A binder for this site has to deal with mixed chemistry. On this FMN-binding protein from Traorella, charged side chains lie beside tyrosines, a methionine and isoleucines, spread over helices, strands and loops. Covering the greasy groups is generally favorable, but any polar group buried along with them gives up its water and needs a new partner.

The target, possibly one domain of a larger protein: MKKLSALLLALALVGCSSNTAETKSASIEYPLESGEKILVDVELDGEGLISKISIDETYKDKDGNETTKKEMKEDYGMSAIGKVEWYKQIESLEQNLVGTDGSFEVDDEGHATDEDILAGCTISLTDIEKAVEEAVAEAK

The starting binder, a 73-residue miniprotein with three helices: GEEEEEEDEDEEEEKVKKAIEKIIKMYEEFKELAKKGKATDQQILSFKSKFRDLKRQADNPIIKAFLKLILKQ

A model of the two together, with the target as the first chain:
Amino acid sequence: MKKLSALLLALALVGCSSNTAETKSASIEYPLESGEKILVDVELDGEGLISKISIDETYKDKDGNETTKKEMKEDYGMSAIGKVEWYKQIESLEQNLVGTDGSFEVDDEGHATDEDILAGCTISLTDIEKAVEEAVAEAK
Amino acid sequence: GEEEEEEDEDEEEEKVKKAIEKIIKMYEEFKELAKKGKATDQQILSFKSKFRDLKRQADNPIIKAFLKLILKQ
Repeated sequence: MKKLSALLLALALVGCSSNTAETKSASIEYPLESGEKILVDVELDGEGLISKISIDETYKDKDGNETTKKEMKEDYGMSAIGKVEWYKQIESLEQNLVGTDGSFEVDDEGHATDEDILAGCTISLTDIEKAVEEAVAEAK
Repeated sequence: GEEEEEEDEDEEEEKVKKAIEKIIKMYEEFKELAKKGKATDQQILSFKSKFRDLKRQADNPIIKAFLKLILKQ
């Protein structure tokens, strides 16, 4: 009886800790020297870990219309250099960041050093890393 | 082995050829806008920024060299 009560209490604490529900969020625009911006929308769970993140970058299409690299999809043209398209790489990065505090290291060329990130995202992430850091800091 | 290495080089060569074709197509579309005289300064900067980004992101030195040549135009 007493041992079962202690076990149930421990499970309840773990459950509450995992589901403690004050979510915090931020939306930031990180300016680039090009005049474009990185757009980060982030939600953090009660432990300060990313529960949801969206990363994008503004772009002007060939007609001069405002759009984003995700909206451009294959028309951005990362495949022209033999890489997975930008939007797919960023979706892979977003998935890897869920459940983390948003921190990750980049090398001198801006490539992630984390092998799980590199498996799906091989573009330079120097500015994106800073934008994610800023968004997470803002959301806290 | 060497056979797997040679097979990887053949795949890389094909990727390079496809990449060059796509880059040429993108560059010709940009040139068409510029010829019409309708490209704004921002549109020109955005196209050049994309090609600089692609050059920085390219791993293959032949692709990088080709993009460098385009950017000098």

All structures and effects on binding here are computational predictions, not measurements. Each mutant is made from, and compared with, the best design so far, called the reference.

## Gln42Glu

Modeling suggests that with Gln42Glu the binder retains its affinity. Both side chains rest against the target's Lys60 from helix 2. Glutamate brings a complementary charge, but no salt bridge appears, and the mutation is not kept.

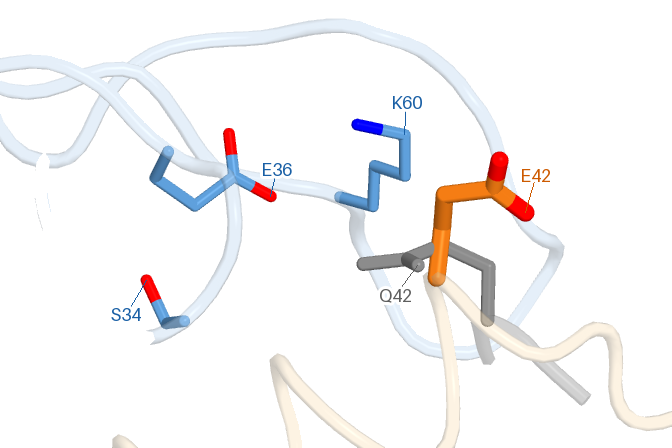
Gln42Glu near the target's Ser34, Glu36 and Lys60, with the old side chain gray, the new one orange and target residues blue. Only one of the repeated predictions is pictured each time, with dashes for its possible hydrogen bonds; the text goes by what most predictions agree on, which may be fewer bonds.

## Ala58Pro

Under Ala58Pro, predicted affinity drops sharply. Ala58 sits in the loop after helix 2, against the target's Ile81, and the mutant cannot be placed reliably. Proline restricts the backbone and removes its amide hydrogen, which may distort this turn.

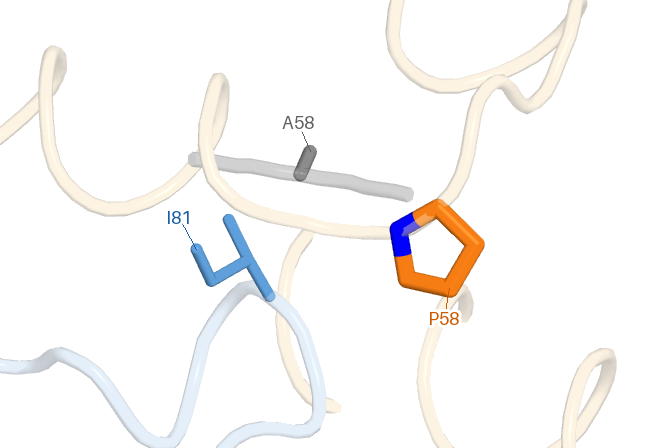
Ala58Pro laid onto the reference pose, beside the target's Ile81.

## Ser46Gly and Gln57Leu

Together, Ser46Gly and Gln57Leu render the binder far less potent in the model, with no dependable binding pose. Both lie in helix 2. Ser46 only grazes the target's Glu36, Tyr59 and Lys60, while Gln57 lies against Met78 and Ile123 and hydrogen-bonds with Lys83 and Ser124 through backbone atoms. Glycine could loosen the helix and leucine lacks a polar tip, but their effects cannot be separated.

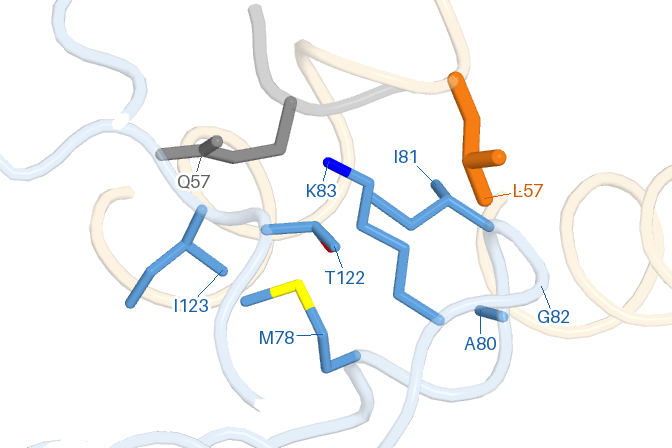
Gln57Leu laid onto the reference pose, near the target's Met78, Lys83 and Ile123.

## Gln57Phe

Against the reference, the Gln57Phe mutant is predicted to bind much more weakly. Again no convincing pose emerges. The target's Met78 and Ile123 might seem to invite an aromatic ring, but phenylalanine is probably too bulky or too nonpolar for glutamine's place.

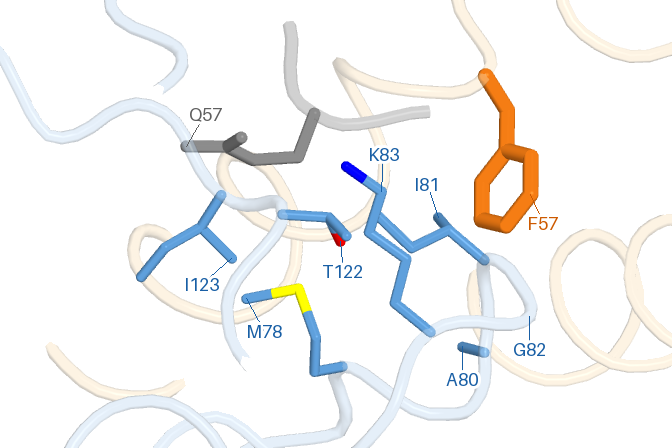
Gln57Phe laid onto the reference pose, near the target's Met78, Lys83 and Ile123.

## Leu33Tyr and Lys50Tyr

For Leu33Tyr with Lys50Tyr, the model expects binding to hold. In helix 1, leucine leans on the target's Lys62, which tyrosine only brushes. In helix 2, Lys50 lies against the target's Tyr59 and Tyr76 and hydrogen-bonds to the Tyr76 backbone. Tyr50 still covers Tyr76 but bonds to the Gly77 backbone, so it may do a similar job. Neither mutation is kept.

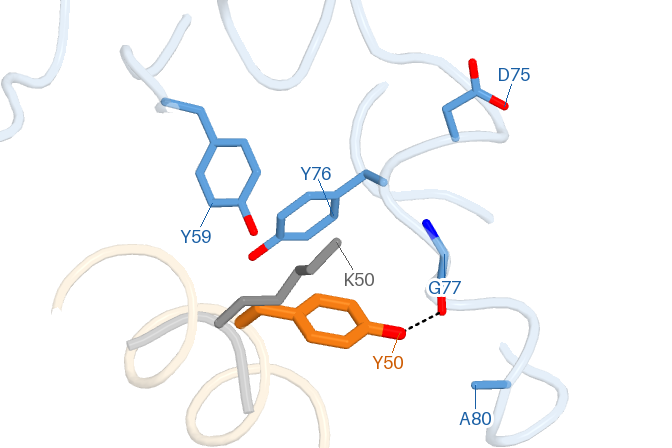
Lys50Tyr near the target's Tyr59, Tyr76 and Gly77.

## Gln57Asp

The Gln57Asp mutant is computed to be about as good a binder as the reference. Aspartate keeps the hydrogen bonds with the target's Lys83 and Ser124 and the contact with Ile123, but leaves Met78. The binder's Asp53 also ends up near the target's like-charged Glu57. A short polar residue seems to fit, though the reference stays unchanged.

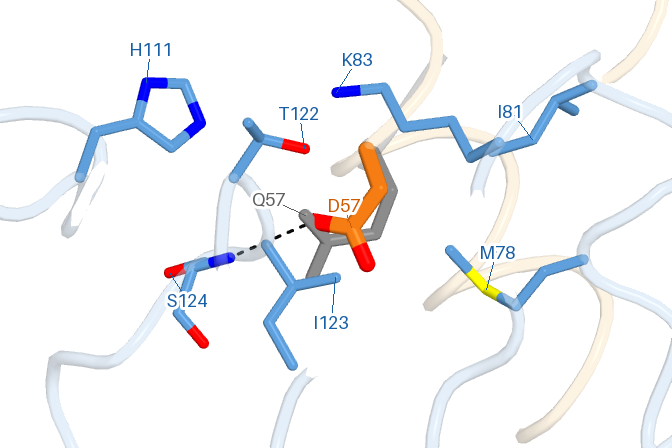
Gln57Asp near the target's Met78, Lys83, Ile123 and Ser124.

## Ala19Ser

Modeling suggests that the binder gains affinity with Ala19Ser. Ala19, in helix 1, makes only glancing contact with the target's Ala80 and Ile81. Serine adds a hydroxyl that hydrogen-bonds to the Ala80 backbone, plausibly supplying a polar partner with little added bulk. This mutant becomes the reference.

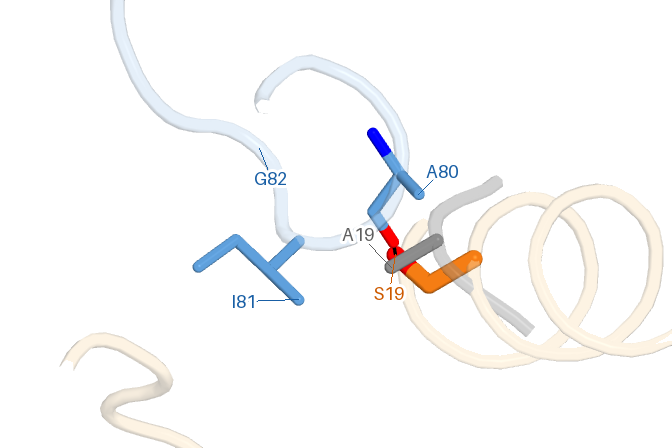
Ala19Ser beside the target's Ala80, Ile81 and Gly82.

## Gln57Asp alongside Ser19

Under Gln57Asp, now made with Ser19 present, predicted affinity goes up. In this reference, Gln57 touches the target's Met78 and Ile123 but lacks its earlier hydrogen bonds. Aspartate restores those with Lys83 and Ser124, although Asp53 again approaches the target's Glu57. Having bonds to regain may explain why the same mutation now helps, and it is carried forward.

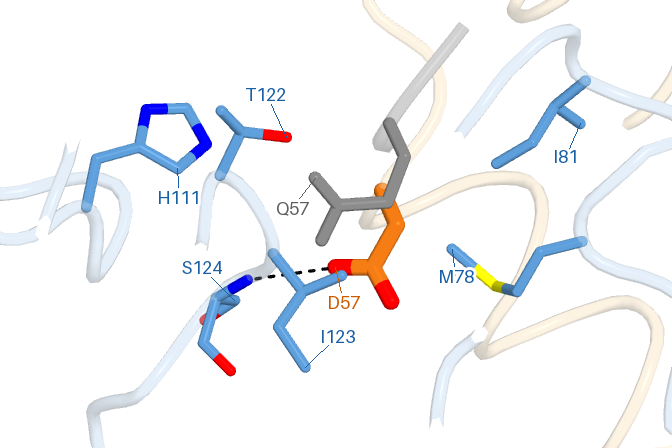
Gln57Asp near the target's Met78, Ile123 and Ser124.

## Leu54Met and Arg56His

Leu54Met with Arg56His renders the binder more potent in the prediction. Both are in helix 2. Methionine keeps leucine's contact with the target's Ile81 but not with Met78, and histidine rests on Ser124 as arginine did.

More happens elsewhere. The binder's Gln43 meets the target's Lys60, Ser49 hydrogen-bonds to Lys69, and Asp53 settles against Tyr76, clear of Glu57. Asp57 loses its bonds with Lys83 and Ser124. The gain may come from helix 2 seating differently, and neither mutation can be credited alone. Both enter the reference.

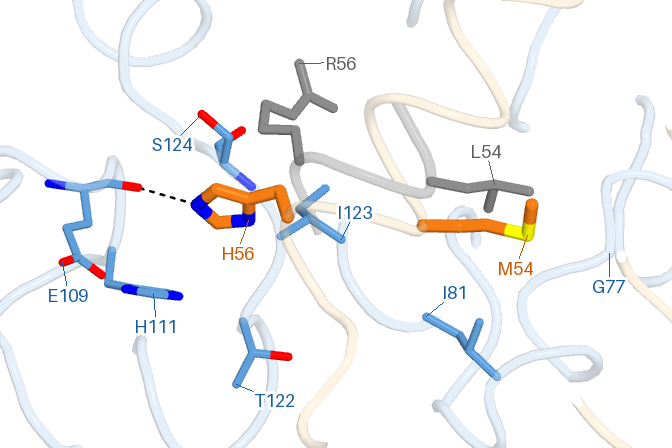
Leu54Met and Arg56His near the target's Ile81, Thr122, Ile123 and Ser124.

## Lys36Ala and Thr40Ser

The mutant with Lys36Ala and Thr40Ser is predicted to bind about the same as the reference. Position 36, in helix 1, has no lasting target contact either way, and both residues at loop position 40 just skim the target's Lys60. A new backbone hydrogen bond from the binder's Ser46 to the target's Glu36 brings no evident benefit, and the pair is dropped.

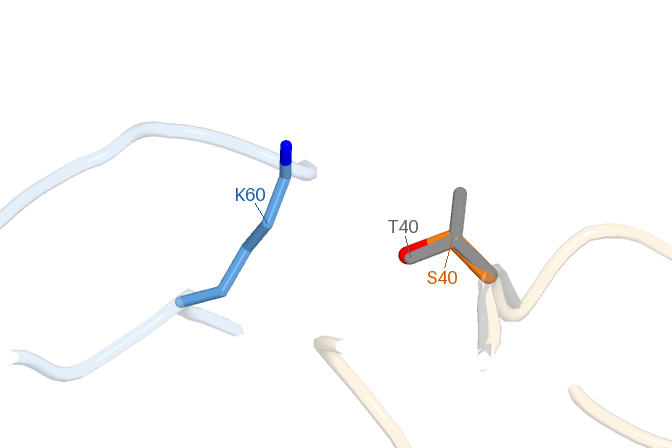
Thr40Ser beside the target's Lys60.

## Ser46Tyr

For Ser46Tyr, the model expects binding to fall steeply. By now Ser46 nestles against the target's Tyr59 and Lys60, hydrogen-bonding to Glu36 and the Lys60 backbone. The mutant has no trustworthy pose. Tyrosine also has a hydroxyl, but carries it on a large ring that probably cannot fit here.

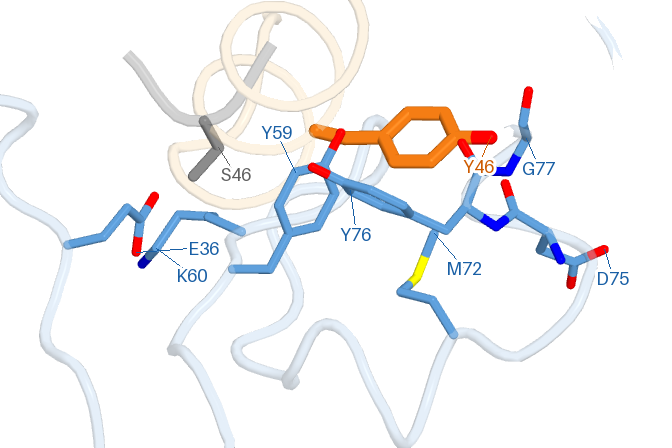
Ser46Tyr laid onto the reference pose, near the target's Glu36, Tyr59 and Lys60.

## Lys50Val

The Lys50Val mutant is computed to be a far weaker binder than the reference. Valine still touches the target's Tyr76 but loses lysine's hydrogen bond to its backbone, and a new bond between Tyr76 and the binder's Ser49 backbone does not compensate. Since tyrosine was tolerated here in a double mutant, reach and a hydrogen-bond donor probably matter more than charge.

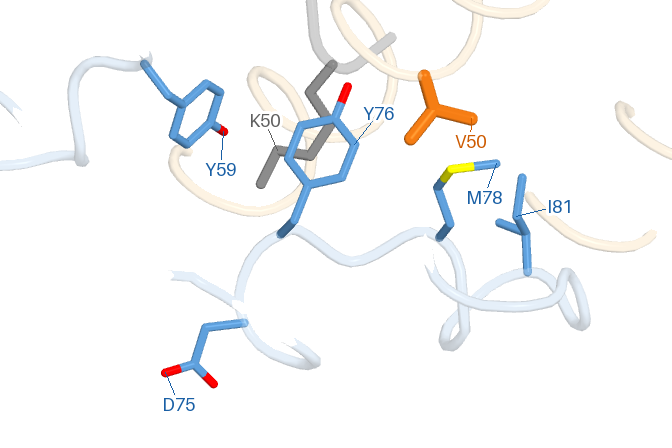
Lys50Val near the target's Tyr59, Tyr76 and Met78.

## Asp57Trp

Modeling suggests that the binder loses a great deal of affinity with Asp57Trp. In this reference, Asp57 sits among the target's Met78, Lys83, Thr122 and Ile123 and hydrogen-bonds to Gln89 and Thr122. Tryptophan lies against Met78, Trp86 and Ile123 but makes neither bond. The binder's Met54 gains contact with Met78, while Ser49 lets go of Lys69. The nonpolar packing apparently cannot repay the lost polar contacts.

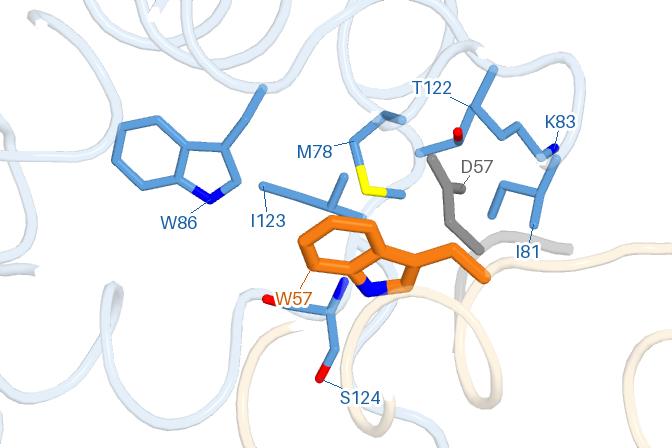
Asp57Trp near the target's Met78, Trp86, Thr122 and Ile123.

## Glu5Gly

Under Glu5Gly, predicted affinity holds steady. This position lies in the binder's acidic N-terminal stretch, where neither residue keeps contact with the target. The mutation is not retained.

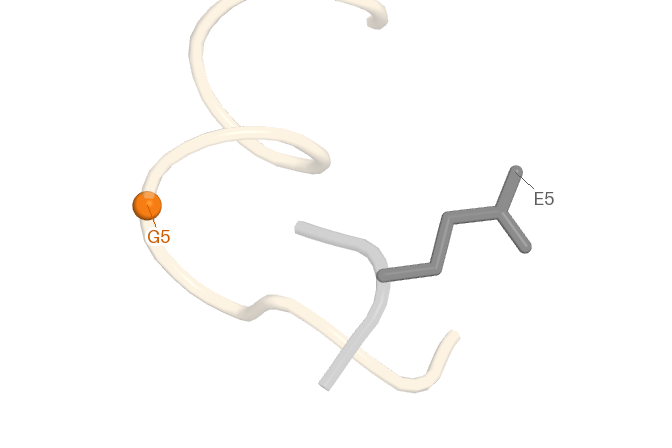
Glu5Gly with the old binder laid onto the new pose and no target residue close enough to draw.

## Phe66Leu

Phe66Leu leaves the binder about equally potent in the model. Neither side chain engages the target from this spot in helix 3. The binder's His56 picks up a hydrogen bond to the target's Thr122 backbone, without a clear gain, so Phe66 stays.

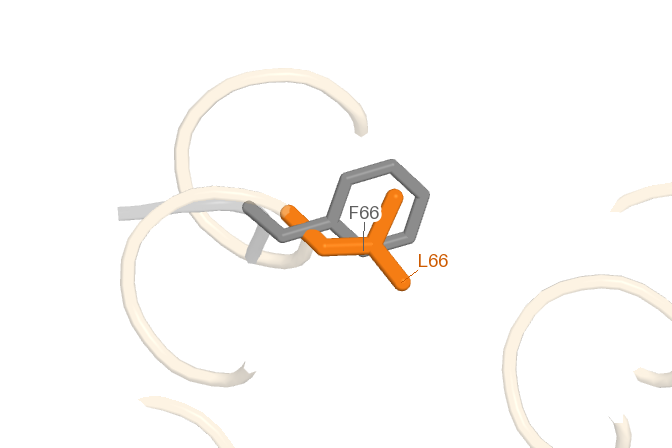
Phe66Leu, with no target residue close enough to draw.

## Ser19Val and Asp59Gln

The mutant with Ser19Val and Asp59Gln is predicted to bind more weakly than the reference. Valine trades serine's hydrogen bond to the target's Ala80 for contact with Ile81. In the loop after helix 2, glutamine gives up aspartate's salt bridge with the target's Lys83. New contacts elsewhere, from the binder's Ser46, Asp53 and Asp57, do not make up the difference. Either polar loss could be responsible, and neither mutation is kept.

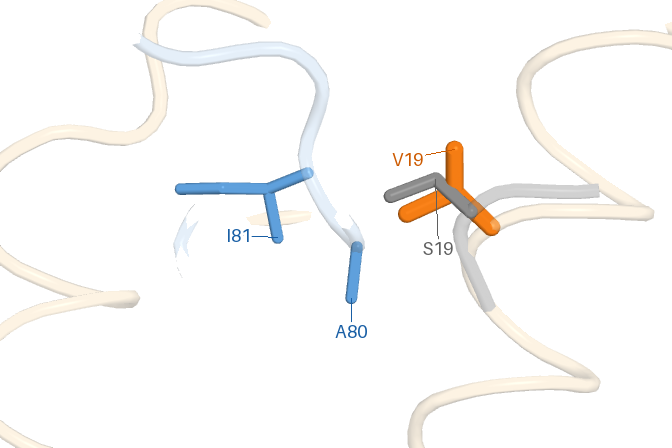
Ser19Val beside the target's Ala80 and Ile81.

## What the target wants

The best design carries Ala19Ser, Leu54Met, Arg56His and Gln57Asp. It has a confidently modeled interface and is predicted to bind far better than the start.

Its sequence: GEEEEEEDEDEEEEKVKKSIEKIIKMYEEFKELAKKGKATDQQILSFKSKFRDMKHDADNPIIKAFLKLILKQ

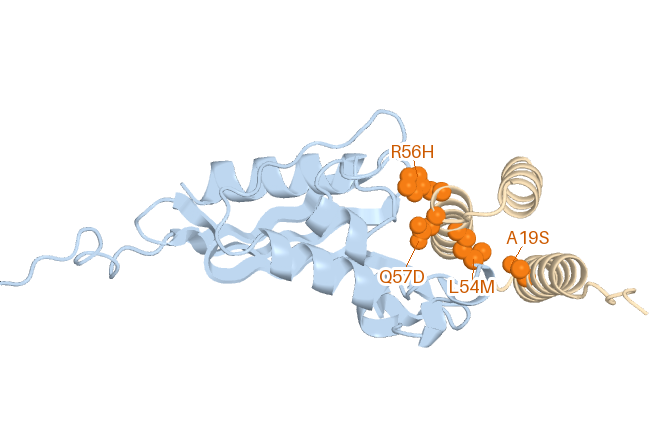
The final complex, with the target pale blue, the binder pale orange and the side chains that differ from the start as orange spheres.

The predictions favor an interface carried by helix 2, with polar side chains sized to their partners. Binder position 46 suits a small serine against the target's Glu36 and Lys60. Position 50 wants a long hydrogen-bond donor that reaches the backbone around Tyr76, and position 57 a compact polar residue, preferably aspartate, near Gln89 and Thr122. The binder's Ser49 and Asp53, never mutated, both engage the target's Lys69.

Around the target's Ala80 and Ile81, the models favor a small hydroxyl at binder position 19 and modest nonpolar packing from Met54 and Ala58. Asp59 pairs with the target's Lys83 next door, though its contribution is not isolated, and His56 is supported only together with Met54.

The predictions argue against large rings at 46 or 57, valine at 50 and proline at 58. More broadly, they discourage trading a hydrogen bond for nonpolar contact, even where the neighboring target residues look greasy.